Scientist: The target is a DoxX family protein from a Bryobacterales bacterium, with the sequence MPWRRSRLHQSWLVLTLALTLHVAEGAVRDYLSFYNPLAMSLRDMMLWTWMPTFTFAAWLGGWIAILAVLYGMAWFAAYPARWMVWAAIAYAELMFLYAAAKLGFAIYLQKAIPGVYTAPLLVAASGWLTLEAMHALRPPRRPAA

The starting minibinder is SAEHLFKIVVSLVVLRLAYVTQRIADYLEAELEEQEEEEGPDDEEINEALRATREARRAAIAAEEAANQTLREVREELQ

Predicted complex (target, then binder):
Amino acid sequence: MPWRRSRLHQSWLVLTLALTLHVAEGAVRDYLSFYNPLAMSLRDMMLWTWMPTFTFAAWLGGWIAILAVLYGMAWFAAYPARWMVWAAIAYAELMFLYAAAKLGFAIYLQKAIPGVYTAPLLVAASGWLTLEAMHALRPPRRPAA
Amino acid sequence: SAEHLFKIVVSLVVLRLAYVTQRIADYLEAELEEQEEEEGPDDEEINEALRATREARRAAIAAEEAANQTLREVREELQ
């Protein structure tokens, strides 16, 4: 199919696959056993009283729903409308900020939190999607001959 | 050290956001200048949008310079 040759579509799928691996790392390494006690401690100390906690089913179900939407949106990346280009920028930069925050938090705590091993993959894949979205955003400079 | 790694990560985040902002500003300025040619130079909405776009580019360039300065300082401290 010609849409498999689109670099925007390819970079979107690669980032979504990287996110899939990141969620799988979190599930295998039990990210919630790290996150939930931290959130409860911060609420008990009155530092961040609105910080939510999750059951494993709610956390995983939410990520599966997000991934389903992202894989579904990859279909529309084969026929890139302008809204898809802006969506790609938002997705890539949100994933970048999310991954960078996890890396920063791991450095601050000086330990390997769940998700830290796939976070660099998210940084790299989100960078590729950002670059492809910026290229798709530019109008063609060459006129038709 | 962890402090140096943290500064590097923050600086790289800033550099990437500055890159994205500058590319978006390039696109918006080109589009707004095309609209200015169609609507005339006296359209206040277009002129305000152009001003905001140019301000955003300037801020992104300043952030880029600050991040590069931080990276240079970290490199010197590691020698």
């Amino acid at each position: 199919m010609p849409w498999r040759r689109s670099r925007l579509h390819q970079s979107w799928l690669v980032l979504t696959l990287a996110l899939t691996l990141h969620v799988a790392e979190g599930a295998v390494r039990d990210y919630l056993s790290f996150y939930n006690p931290l959130a409860m401690s911060l609420r008990d100390m009155m530092l961040w009283t609105w910080m939510p906690t999750f059951t494993f089913a709610a956390w995983l179900g939410g990520w599966i729903a997000i991934l389903a939407v992202l894989y579904g949106m990859a279909w529309f990346a084969a026929y890139p409308a302008r809204w898809m280009v802006w969506a790609a920028i938002a997705y890539a930069e949100l994933m970048f900020l999310y991954a960078a925050a996890k890396l920063g938090f791991a450095i601050y705590l000086q330990k390997a939190i769940p998700g830290v091993y796939t976070a660099p993959l998210l940084v790299a894949a989100s960078g590729w999607l950002t670059l492809e979205a910026m290229h798709a955003l530019r109008p063609p400079r060459r006129p038709a001959a | 050290s962890a402090e140096h790694l943290f500064k590097i990560v923050v600086s790289l985040v800033v550099l990437r956001l500055a890159y994205v902002t500058q590319r978006i500003a390039d696109y918006l300025e080109a589009e707004l200048e095309e609209q200015e040619e169609e609507e005339g130079p006296d359209d206040e909405e277009i002129n305000e949008a152009l001003r905001a776009t140019r301000e955003a580019r300037r801020a992104a360039i300043a952030a880029e310079e600050a991040a590069n300065q931080t990276l240079r300082e970290v490199r010197e401290e590691l020698q």

Colleague: All the structures and binding outcomes here are computational predictions, and none has been measured.

Scientist: How does L28F in the binder look for binding?

Colleague: Promising: predicted binding improves. Leu28, in the binder's first helix, has no consistent contact with the target, whereas Phe28 rests against the target's Trp86. The larger aromatic ring probably reaches a surface that leucine cannot. This design becomes the current lead.

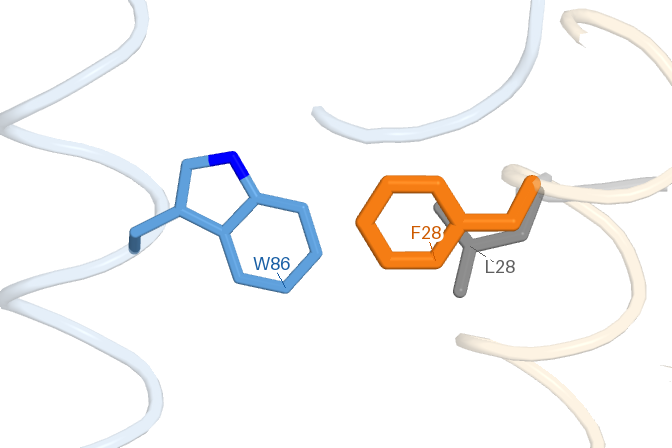
L28F beside the target's Trp86, with the old side chain gray, the new one orange and target residues blue. These views use one predicted model apiece and draw its polar contacts as dashes; the discussion ignores those that don't recur across predictions.

Scientist: Verdict on L17S?

Colleague: Highly detrimental in the prediction, so Leu17 stays. It only grazes the target's Glu93 and Leu97, yet with serine the binder has no reliable placement. Such light contacts hardly explain the loss, though a small polar residue may remove hydrophobic cover or weaken the helix.

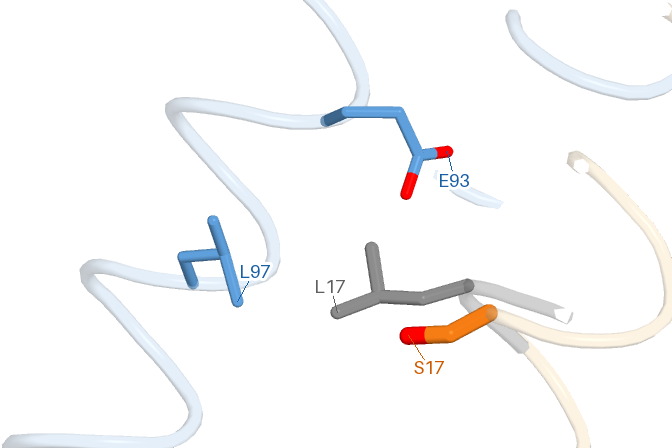
L17S with the target's Glu93 and Leu97.

Scientist: How would binding shift if the binder took on F28L and A30G together?

Colleague: It would likely weaken, and no dependable pose emerges. F28L removes the ring that meets the target's Trp86, undoing the earlier gain. Ala30 only brushes the target's Pro139 and Arg141, but glycine tends to loosen helices and may add to the loss. The current lead keeps Phe28 and Ala30.

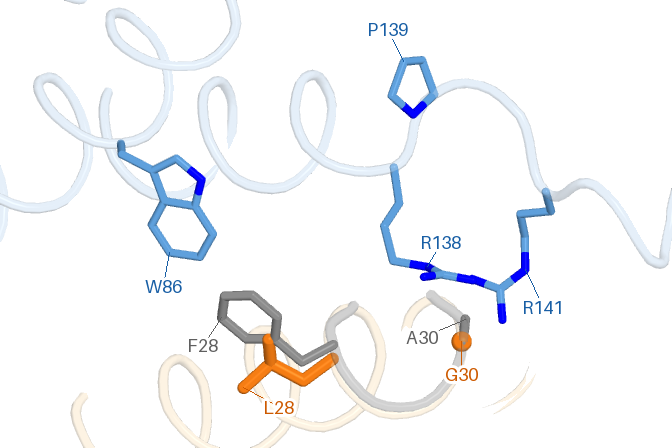
F28L and A30G with the target's Trp86, Arg138, Pro139 and Arg141.

Scientist: We are deciding which designs to keep, so should R16Y bind worse than the current lead?

Colleague: Yes, far worse, by prediction. The binder's Arg16 forms a salt bridge with the target's Glu93, lies against Phe96, and hydrogen-bonds to Ser126, Thr130 and the backbone of Val123 and Ser126. With tyrosine, the pose becomes uncertain. Its long, rigid ring may fit poorly among these polar partners, and the mutation is dropped.

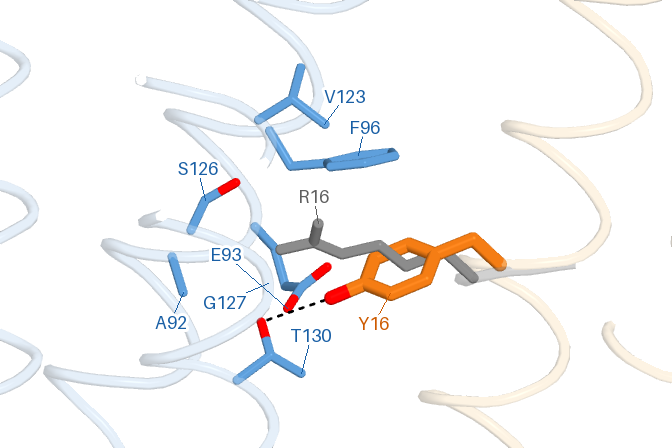
R16Y with target residues including Glu93, Phe96, Ser126 and Thr130.

Scientist: True or false: R23K with I24F would boost the binder's affinity.

Colleague: False; predicted affinity falls steeply, and the binder cannot be placed with confidence. In the current lead, Arg23 leans on the target's Met134 and Ile24 on Trp86. Lysine might cover the methionine less well, or phenylalanine might crowd the tryptophan. The pair leaves the cause open, and neither is kept.

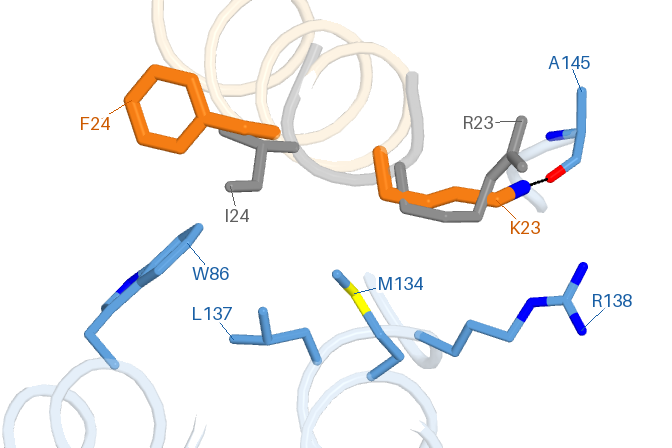
R23K and I24F with target residues including Trp86, Met134 and Leu137.

Scientist: Will E34Q let the binder engage the target more strongly?

Colleague: No, about as strongly in the model. The binder's Glu34 has a salt bridge to the target's Arg141, while neutral glutamine finds no lasting partner. That bridge apparently adds little, perhaps because water competes for it on the target's loop. The current lead stands.

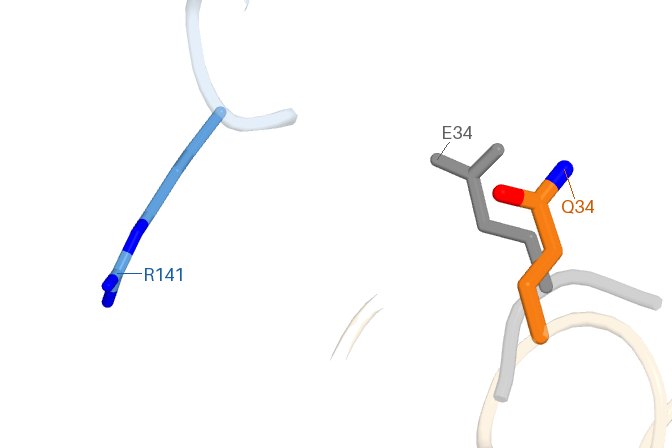
E34Q with the target's Arg141.

Scientist: How does R16K look for binding?

Colleague: Poor; computed binding deteriorates. Lysine preserves the salt bridge to the target's Glu93, the Phe96 contact and a hydrogen bond to Thr130, but loses those to Val123 and Ser126. The binder's Tyr19 picks up the target's Met134, without making up the difference. Positive charge alone seems insufficient here, so Arg16 stays.

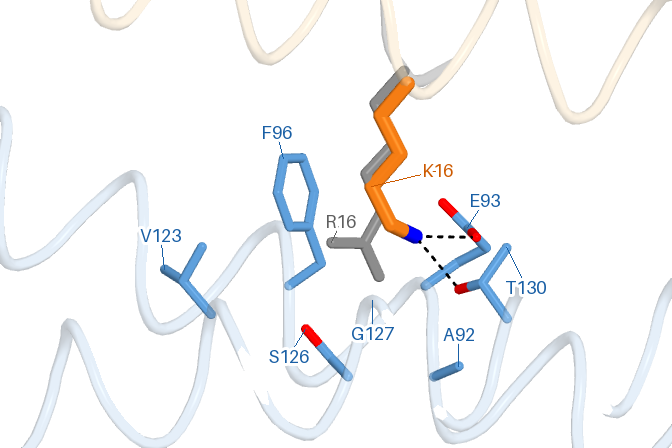
R16K with target residues including Glu93, Val123, Ser126 and Thr130.

Scientist: Verdict on I24V?

Colleague: Predicted to be detrimental, and not kept. Both side chains touch the target's Trp86, so no lost partner explains it. Valine is one carbon shorter and may simply cover the ring less snugly.

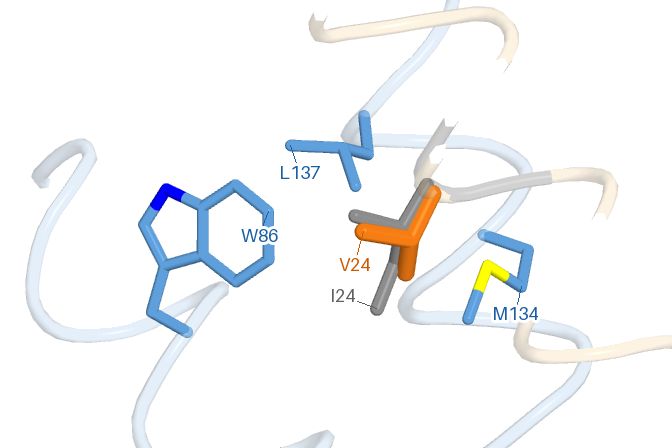
I24V with the target's Trp86, Met134 and Leu137.

Scientist: What would happen to binding with A30L?

Colleague: It would likely weaken. The binder's Ala30 sits just within reach of the target's Pro139 and Arg141, and leucine leaves the docking unresolved. There may be too little room beside that loop for a bigger side chain. Alanine remains.

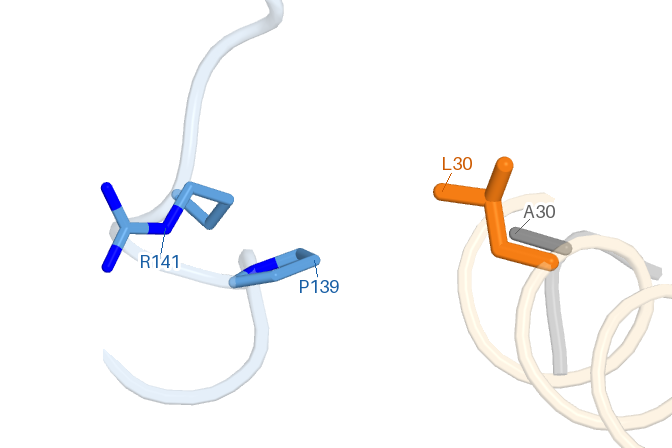
A30L with the target's Pro139 and Arg141.

Scientist: Should V20A bind worse than the current lead?

Colleague: Yes, it is expected to be much worse. The binder's Val20 nestles against the target's Glu93 and Met134, and the alanine design has no trustworthy pose. Trimming the side chain plausibly leaves a gap in the middle of the interface, so valine stays.

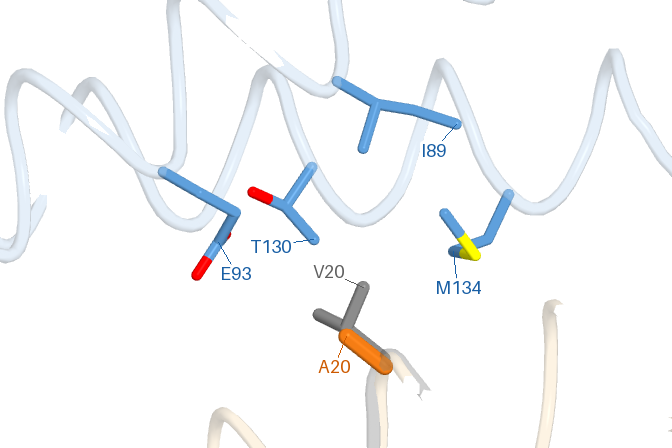
V20A, laid onto the earlier design's pose, with the target's Ile89, Glu93, Thr130 and Met134.

Scientist: True or false: V9L would raise affinity.

Colleague: True, predicted affinity rises sharply. The binder's Val9 only skims the target's Ala100 and Ile107, whereas Leu9 settles against Leu103. Its extra reach probably buries more of this hydrophobic patch, and leucine also suits a helix better. This is now the current lead.

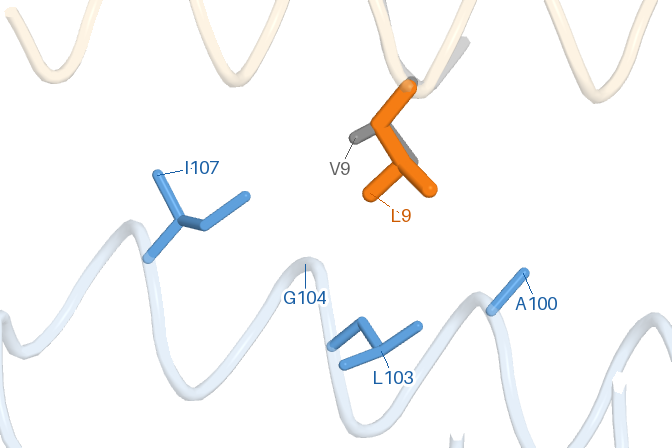
V9L with the target's Ala100, Leu103, Gly104 and Ile107.

Scientist: Will R16H together with E34L give stronger engagement?

Colleague: Yes, the prediction is stronger binding. The binder's His16 hydrogen-bonds to the target's Glu93 and fits against Phe96 and Thr130, giving up arginine's salt bridge and its hydrogen bonds to Ser126 and Thr130. Leu34 trades the Arg141 salt bridge for contact with the target's Pro140 and Arg142. Meanwhile, the binder's Val20 loses touch with Glu93 and Met134.

A compact polar ring and added nonpolar contact at the loop could each help, but neither mutation appears alone, so the credit cannot be divided. Both enter the current lead.

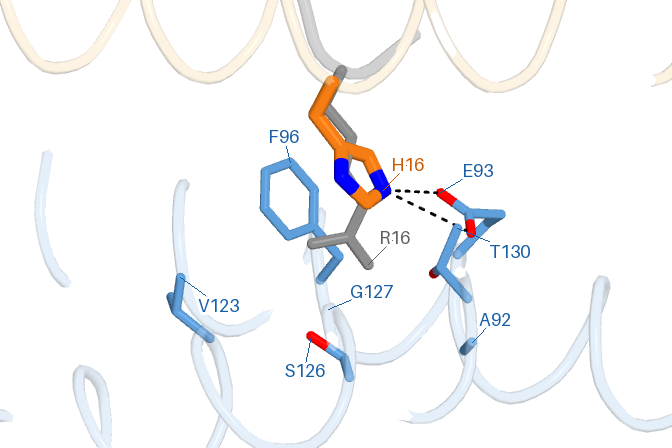
R16H with target residues including Glu93, Phe96, Ser126 and Thr130.

Scientist: How does Y27M look?

Colleague: Poor; modelled binding declines. The binder's Tyr27 hydrogen-bonds to the target's Arg82 and touches Trp86, Leu137, Pro139 and Pro140. Methionine retains only Trp86 and Leu137. A new salt bridge from the binder's Glu31 to Arg82 does not compensate, which suggests that the broad ring and its hydroxyl matter. Tyr27 stays.

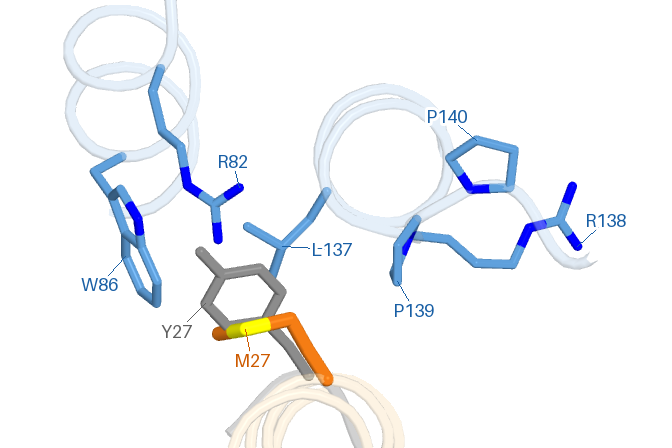
Y27M with target residues including Arg82, Trp86, Leu137, Pro139 and Pro140.

Scientist: Verdict on S11A?

Colleague: Neutral in the prediction. Neither serine nor alanine at this spot on the binder's first helix makes sustained contact with the target, which fits the outcome. The current lead keeps Ser11.

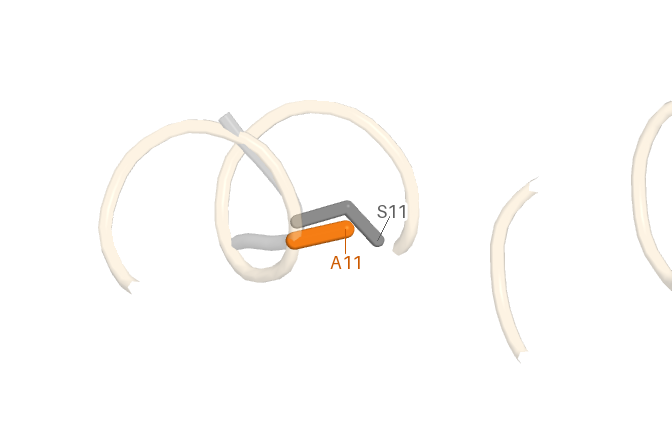
S11A, with no target residue close enough to be drawn.

Scientist: How would binding shift with H16W and Y19L?

Colleague: It would likely weaken a great deal. The binder's Trp16 still hydrogen-bonds to the target's Glu93 and meets Phe96 and Thr130, adding Gly127, and its Val20 regains Glu93. But Leu19 loses the hold that Tyr19 has on the target's Leu131 and Met134. That loss, tryptophan's bulk or both could be responsible. Neither mutation is carried forward.

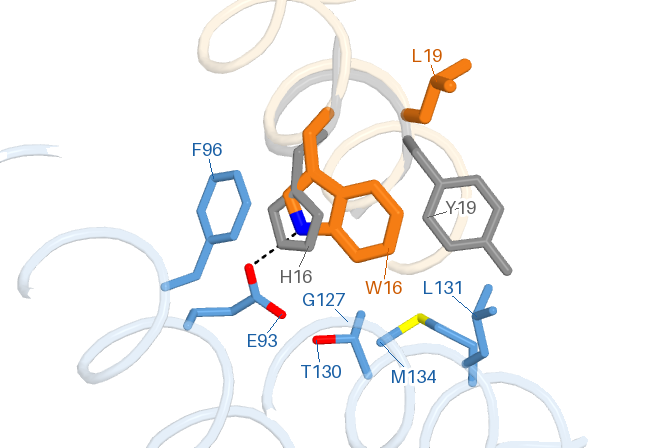
H16W and Y19L with target residues including Glu93, Phe96, Leu131 and Met134.

Scientist: Should V13T bind worse than the current lead?

Colleague: No, it is predicted to bind about the same. Threonine has much the same shape as valine and keeps the contact with the target's Phe96, while the binder's Val20 again touches Glu93. Shape may count for more than strict hydrophobicity here. Val13 is retained.

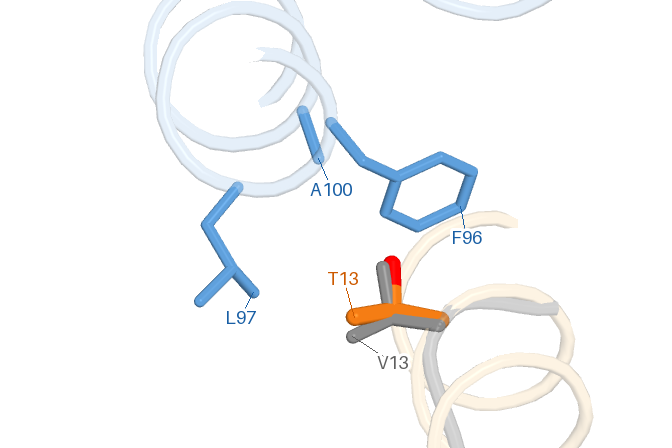
V13T with the target's Phe96, Leu97 and Ala100.

Scientist: Which design is best overall?

Colleague: The one carrying V9L, R16H, L28F and E34L, which has a confidently modelled interface and is predicted to bind far better than the start. Its sequence is SAEHLFKILVSLVVLHLAYVTQRIADYFEAELELQEEEEGPDDEEINEALRATREARRAAIAAEEAANQTLREVREELQ

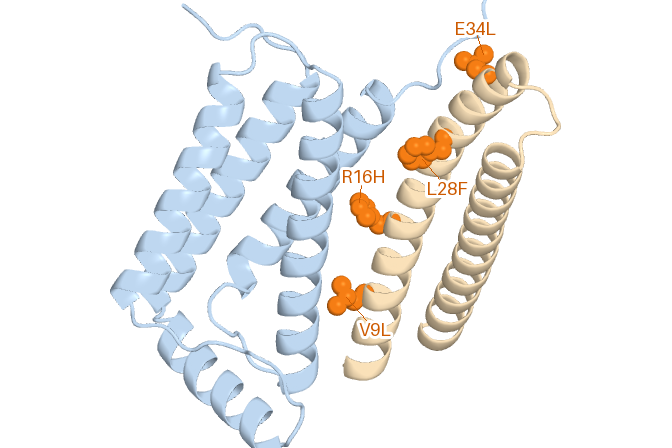
The whole final complex, with the target pale blue, the binder pale orange and the side chains that differ from the start as orange spheres.

Scientist: So what does this target want from a binder?

Colleague: The predictions favor one long helix with closely fitted, mostly nonpolar side chains. At one end, the binder's Leu5 and Phe6 meet the target's Ile107, and position 9 does much better with leucine reaching Leu103. Valine or threonine at 13 suits the target's Phe96, and Leu17 lies against Leu97.

In the middle, binder position 16 favors a hydrogen-bond donor that fits beside the target's Glu93: arginine, or histidine when paired with Leu34. The binder's Tyr19 and Arg23 cover the target's Met134. Farther along, Ile24, Tyr27 and Phe28 gather around the target's Trp86, with the tyrosine also bonding to Arg82. The binder's small Ala30 sits by the target's Pro139, and Leu34 and Glu37 meet Arg142, though a salt bridge from position 34 appears dispensable.

The predictions argue against serine at 17, smaller side chains at 20 or 24, lysine or tyrosine at 16, leucine at 30, and giving up the aromatic rings at 27 or 28. They also disfavor R23K with I24F, and H16W with Y19L, though only as pairs.